A minibinder against an RNA polymerase sigma-70 region 2 domain-containing protein

The starting design is a small, four-helix binder lying across a helical protein from the PVC group of bacteria, annotated as containing an RNA polymerase sigma-70 region 2 domain.

Target: MPDPKDEHERFTRLFVAHEPDVLRAILPFVPHRADAREVLQETAVALWRHFDSYDPARPFAAWACGFARVEVLRFLRGASRRRQLTERAAAALMTTRGEMAGELGEQEAHLRTCLGRLPAAQRAVVEGYYLHDRPVEALARDTGLTAEAVYKTLQRARRALAECVRGKTFAGDRHD

Starting design: MSAEEAVRELIKDGGTADDILSVIDDGDKELLGILQRVLPRLIDSGDDLSEEQKDRVMDFYLSAMFRRNR

Structure prediction before any mutation:
Amino acid sequence: MPDPKDEHERFTRLFVAHEPDVLRAILPFVPHRADAREVLQETAVALWRHFDSYDPARPFAAWACGFARVEVLRFLRGASRRRQLTERAAAALMTTRGEMAGELGEQEAHLRTCLGRLPAAQRAVVEGYYLHDRPVEALARDTGLTAEAVYKTLQRARRALAECVRGKTFAGDRHD
Amino acid sequence: MSAEEAVRELIKDGGTADDILSVIDDGDKELLGILQRVLPRLIDSGDDLSEEQKDRVMDFYLSAMFRRNR
Repeated sequence: MPDPKDEHERFTRLFVAHEPDVLRAILPFVPHRADAREVLQETAVALWRHFDSYDPARPFAAWACGFARVEVLRFLRGASRRRQLTERAAAALMTTRGEMAGELGEQEAHLRTCLGRLPAAQRAVVEGYYLHDRPVEALARDTGLTAEAVYKTLQRARRALAECVRGKTFAGDRHD
Repeated sequence: MSAEEAVRELIKDGGTADDILSVIDDGDKELLGILQRVLPRLIDSGDDLSEEQKDRVMDFYLSAMFRRNR
């Protein structure tokens, strides 16, 4: 029985040697390079998962490109679905254009009331991030927090605002 | 299909504000205002949304609200 470490090293050597051929098979269908590298990574995962079934008499590139084709189709199906949903959402928004302008003022006033209920430190971070387009790193410097703590502060504030916007008080409604 | 239903399906698929903004003019303040109106309805009626999806909706709402007022 082959040592798993030896098999991993053998796979890595084969994949690295043939990576350009696999990428060349992906690029015609997925021309955006960042997306093509994601497909290549998923292909590598699938190849490793099935490496036990690889026939060494068969050219590795031919075997690998078969897996790449499957991963390309999976990518295109997901991208097609996302694009269709996005276009549908955009079309629906355009169809409702102009018919609801009066209610926006009430929603904005309600959100401002909810913002006023946030602890001052949380409100400052929310306003810096959303109103003033301050990057998280700048907010961290201004508040003496780590970037991670700023992200957590934003998350907590968004949760509190979501509850307030639904017309419930912070104290009166808790959801797990 | 209503705007609320269409945006809900996109969010459930893992979509973001960037997806929508990539196909409409993000300087179009009327569309941003409509999005601002739709997003609270998703939060209010979002029993089928995960906490991460609700957080993402709230992020969109705040972004849309402050962009419209700039």

Every structure and outcome here is computed, with nothing measured experimentally. The binder ends at residue 70, and all higher numbers below belong to the target.

Binder helices 1 and 2 and the beginning of helix 3 follow the target from R81 to M100, placing acidic side chains against its arginines and nonpolar ones against L85, A89 and L93. Helix 4 covers a second patch around L111, Y130, R158 and L161. Each mutant is made from, and compared with, the best design so far, called the incumbent.

1. A6M with D13L leaves predicted binding about the same, so neither is kept. In helix 1, M6 extends its reach to the target's A92, while L13 gives up the salt bridges to R81 and R82. Added nonpolar contact may be offsetting lost charge pairing.

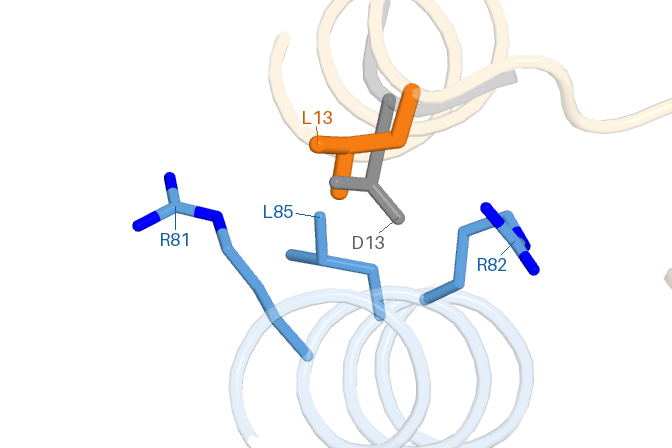
D13L beside target R81, R82 and L85, with the old side chain gray, the new one orange and target residues blue. Here and below, any dashes link polar atoms that lie close in one sampled model; the discussion ignores those that don't recur across predictions.

2. I20F is predicted to stabilize the complex and becomes the incumbent. From helix 2, isoleucine reaches only the target's L93, whereas phenylalanine also covers T86, A89 and A90. These small side chains probably leave a shallow hollow that suits a flat ring, outweighing the contacts helix 1 loses with R88.

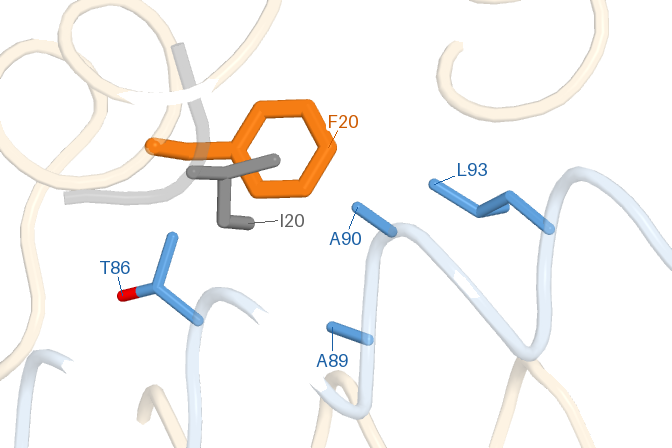
I20F with target T86, A89, A90 and L93.

3. R37Y and D55I together make no appreciable difference in silico, and the incumbent stays. Y37 in helix 3 adds the target's E103 to its contact with M100. I55 in helix 4 lies against R158 and R159 but cannot make the aspartate's salt bridge to R158, so gains and losses may cancel.

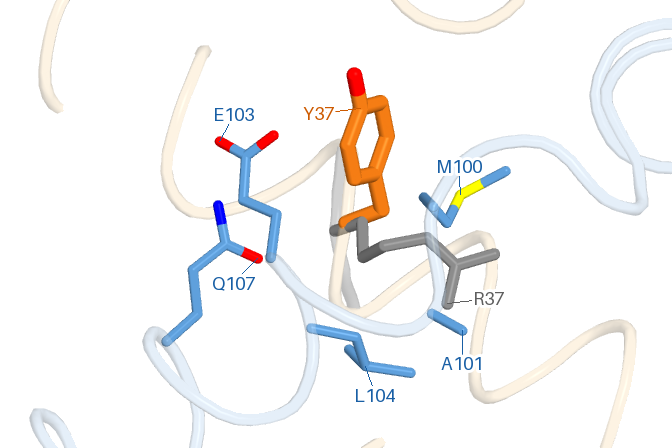
R37Y with target M100, E103 and L104.

4. With E30V and D59T, the modelled interaction gets much weaker, and both are dropped. V30 in helix 3 still touches the target's R97 but loses the salt bridge. T59 in helix 4 only grazes Y130, to which aspartate makes a hydrogen bond. Either missing carboxylate could account for the decline.

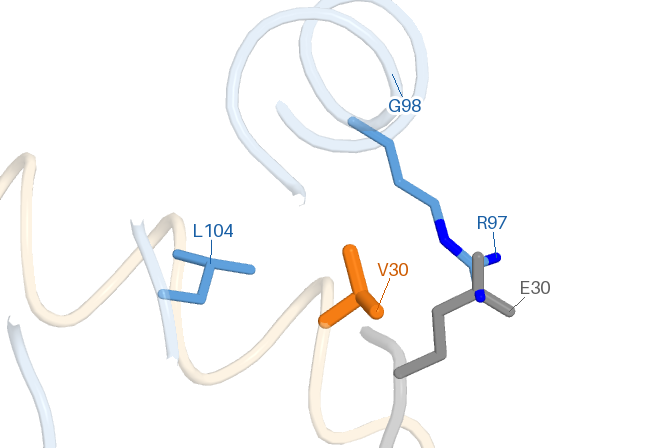
E30V with target R97, G98 and L104.

5. The D13S and D59P mutant underperforms badly in silico and is discarded. Serine hardly reaches the target's R81, and proline cannot hydrogen bond to Y130. Proline may also distort helix 4, where D55 and L62 both lose hold of R158. The loss of D59 is shared with the previous mutant, which makes it a suspect without isolating it.

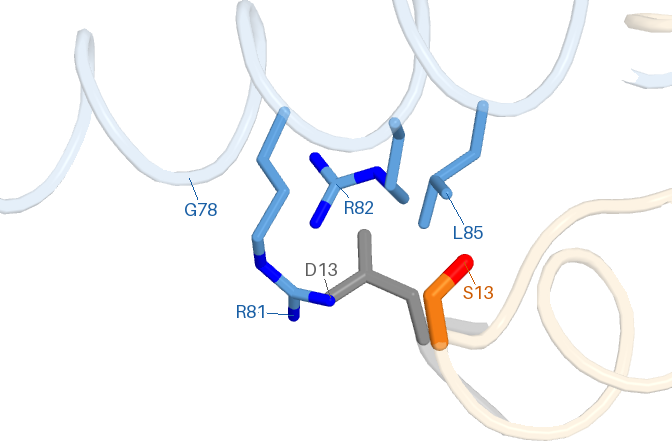
D13S with target R81, R82 and L85.

6. Combining L62G and R70V is predicted to destabilize the complex severely, so the incumbent stands. L62 sits among the target's L111, Y130, R158 and L161; glycine vacates that space and is also a poor helix former. At the binder's tail, valine loses the salt bridge to D133 and the hydrogen bond to the Y130 backbone. Both are plausible causes.

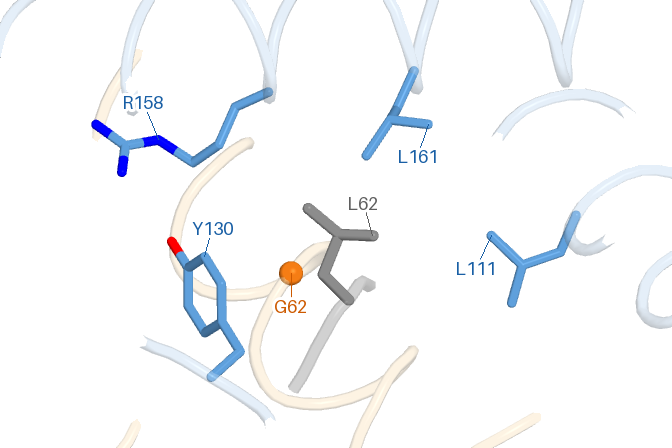
L62G with target L111, Y130, R158 and L161.

7. E9Q has essentially no effect on the modelled interaction and is not retained. Both side chains rest on the target's L85 from helix 1. The incumbent's E9 has no steady salt bridge, so its charge appears dispensable.

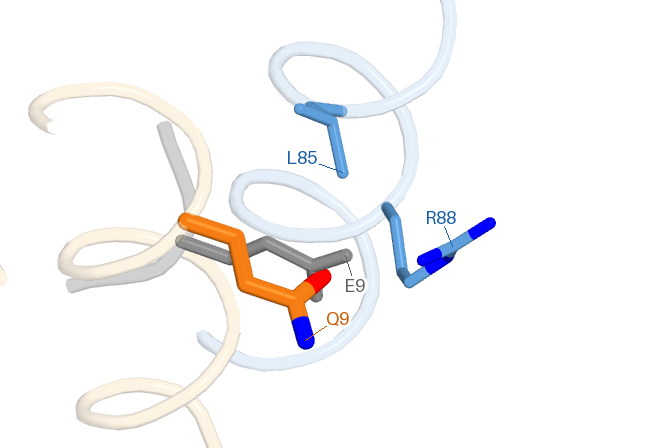
E9Q with target L85 and R88.

8. A3Y paired with D13Y is predicted to diminish binding, and the pair is set aside. Y3 adds contact with the target's T96, and Y13 spreads over R81, R82 and L85. However, position 13 loses its salt bridge to R81, and distant R70 loses its own to D133. The extra aromatic surface on helix 1 apparently does not compensate.

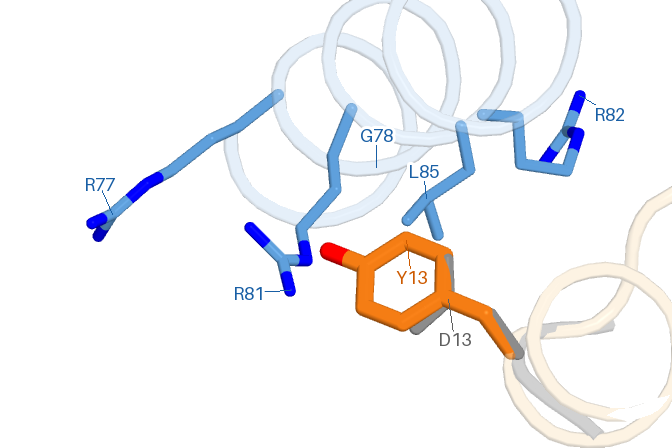
D13Y with target R81, R82 and L85.

9. The mutant carrying D13E and I43L outperforms the incumbent in silico and takes its place. E13 preserves the salt bridge to the target's R81 and the contact with L85, perhaps more comfortably given its longer reach. L43 in helix 3 touches A162 as well as R166. The gain cannot be assigned to either alone.

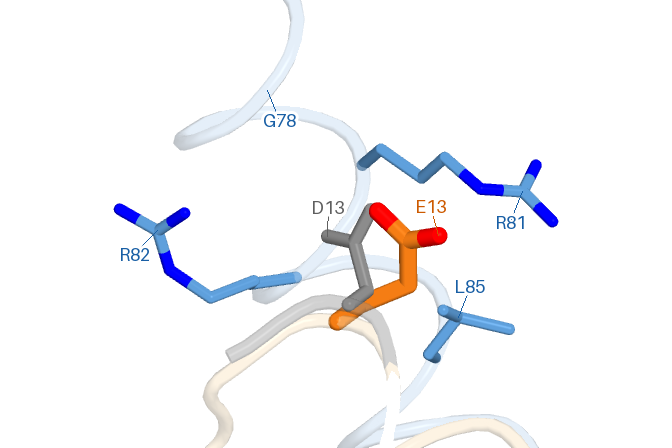
D13E with target R81, R82 and L85.

10. V7F weakens the modelled interaction and is rejected. Valine in helix 1 scarcely meets the target's A89, while phenylalanine contacts both A89 and L93, so the contacts do not explain the result. One possibility is crowding, since the binder's F20 already covers those residues.

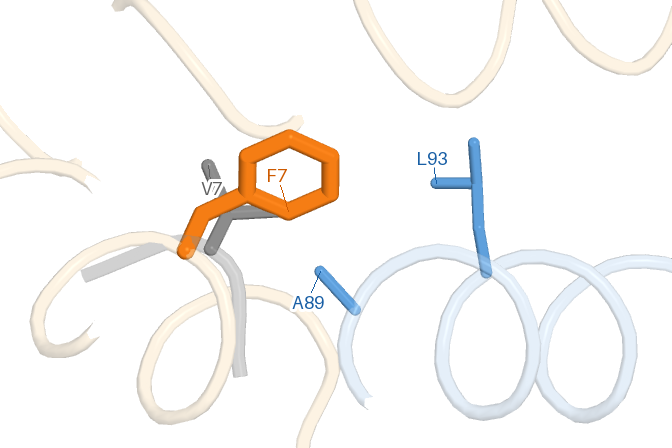
V7F with target A89 and L93.

11. E13Q together with L62F underperforms in silico, leaving the incumbent in place. Q13 keeps its contacts but cannot form a salt bridge with the target's R81. F62 adds A162 to the leucine's partners, while neighboring M58 loses L161. The missing charge, an oversized ring or both may be responsible.

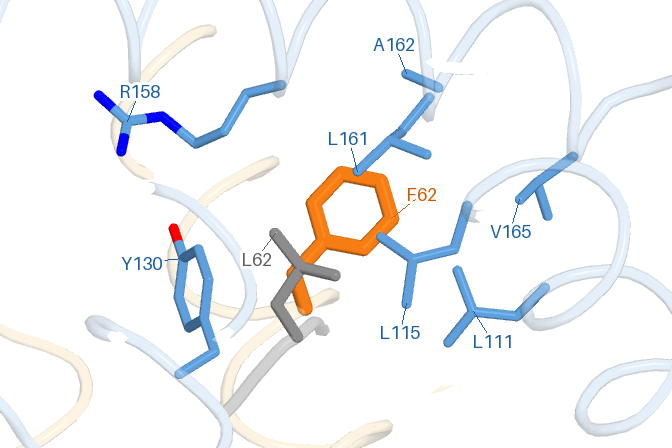
L62F with target L111, Y130, R158, L161 and A162.

12. For D44S, predicted binding is effectively unchanged, and aspartate stays. Either residue merely brushes the target's R166 from helix 3, suggesting that this position contributes little.

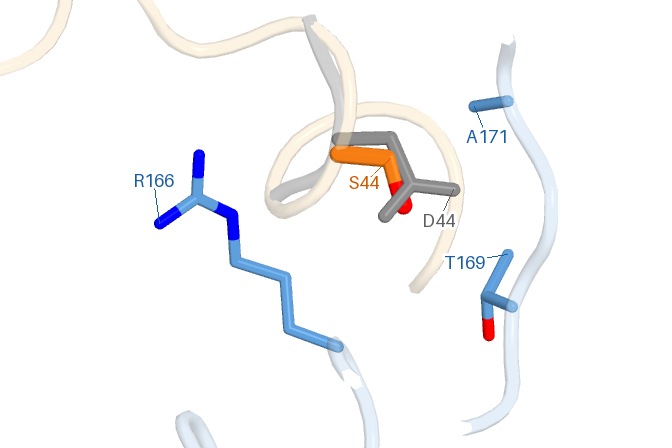
D44S with target R166, T169 and A171.

13. R37N with S63K is predicted to boost binding, and both are carried forward. N37 gives up contact with the target's L104 and a hydrogen bond to the M100 backbone, but gains a hydrogen bond to E103. In helix 4, K63 lies against Y130, which serine hardly reaches. Lysine's long aliphatic stem suits an aromatic neighbor, though either replacement could supply the benefit.

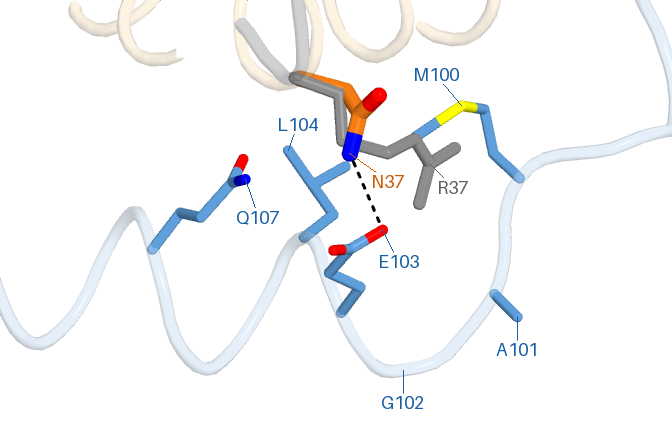
R37N with target M100, E103 and L104.

14. Introducing S2V and E13L is predicted to destabilize the complex, so neither survives. Position 2, in the opening loop, has only slight contact with the target's A92 either way. L13 keeps L85 but loses R81 and its salt bridge. That loss is the likelier cause, although leucine here was tolerated alongside A6M in the starting design.

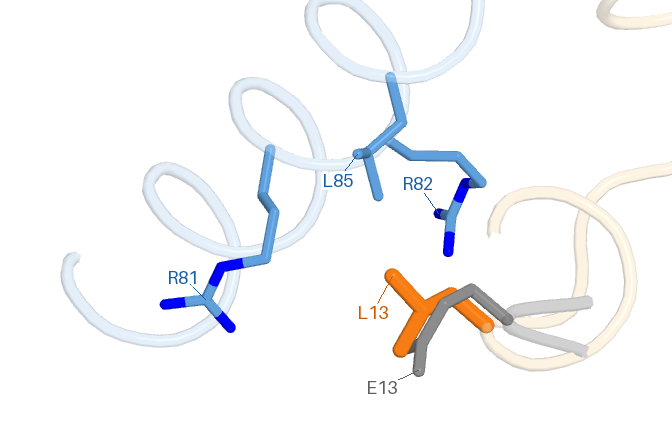
E13L with target R81, R82 and L85.

15. With I34A and P40N, the modelled interaction gets stronger, giving a new incumbent. A34 surrenders most of the isoleucine's contact with the target's L93, T96, R97 and M100. Meanwhile N40 meets Q107, the binder's Q36 and Y61 gain hydrogen bonds to Q107, and V38 reaches L93. Removing bulk and a proline may let helix 3 settle differently, a benefit that outweighs the lost hydrogen bond from N37 to E103.

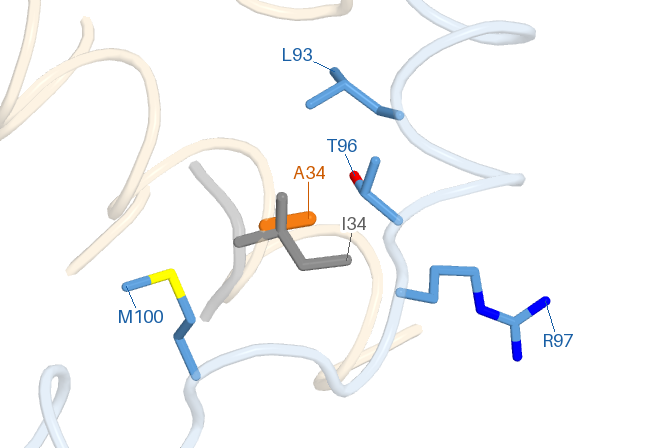
I34A with target L93, T96, R97 and M100.

16. Q36I performs on a par with the incumbent in silico and is not adopted. Isoleucine in helix 3 keeps contact with the target's L104 but loses the hydrogen bond to Q107, which therefore seems individually expendable.

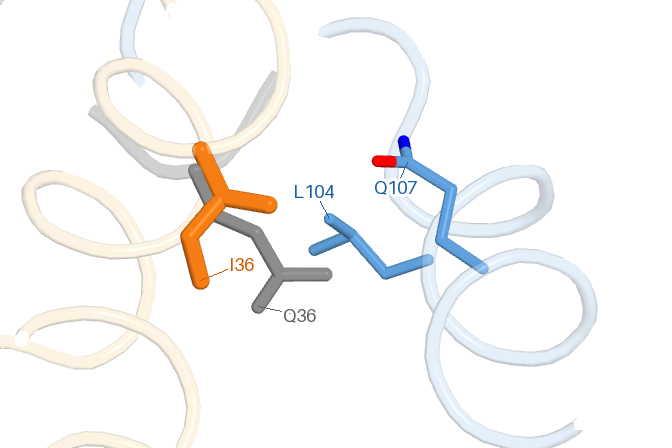
Q36I with target L104 and Q107.

The best design is mutant 15, which carries D13E, I20F, I34A, R37N, P40N, I43L and S63K. It far outperforms the starting design in silico, and its interface is predicted with confidence.

Final design: MSAEEAVRELIKEGGTADDFLSVIDDGDKELLGALQNVLNRLLDSGDDLSEEQKDRVMDFYLKAMFRRNR

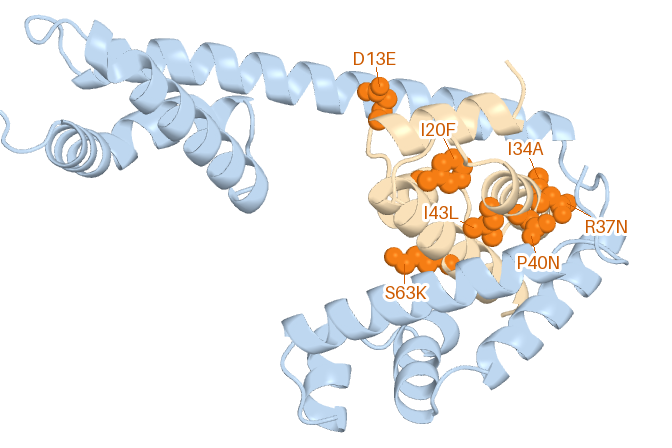
The final complex, with the target pale blue, the binder pale orange and side chains that differ from the start as orange spheres.

The predictions favor a binder that covers two largely nonpolar patches and pairs with the charges around them. On the first, an aromatic ring at binder position 20 spans the target's T86, A89, A90 and L93; this is the only gain traced to a single replacement. On the second, leucine at 62 fits among L111, Y130, R158 and L161, flanked by the binder's M58, M65 and F66.

Around these patches, the favored design has glutamates at 13 and 30 for the target's R81 and R97, aspartate at 59 for Y130, and arginine at 70 for D133. It also has lysine at 63 against Y129 and Y130, leucine at 43, and a small residue at 34 accompanying asparagines at 37 and 40, which face Q107. These preferences all come from paired replacements and are less certain. Positions 9, 36 and 44 tolerate the changes tried.

The models argue against phenylalanine at 7. More tentatively, they disfavor glycine or phenylalanine at 62, threonine or proline at 59, and giving up peripheral salt bridges simply to add nonpolar surface.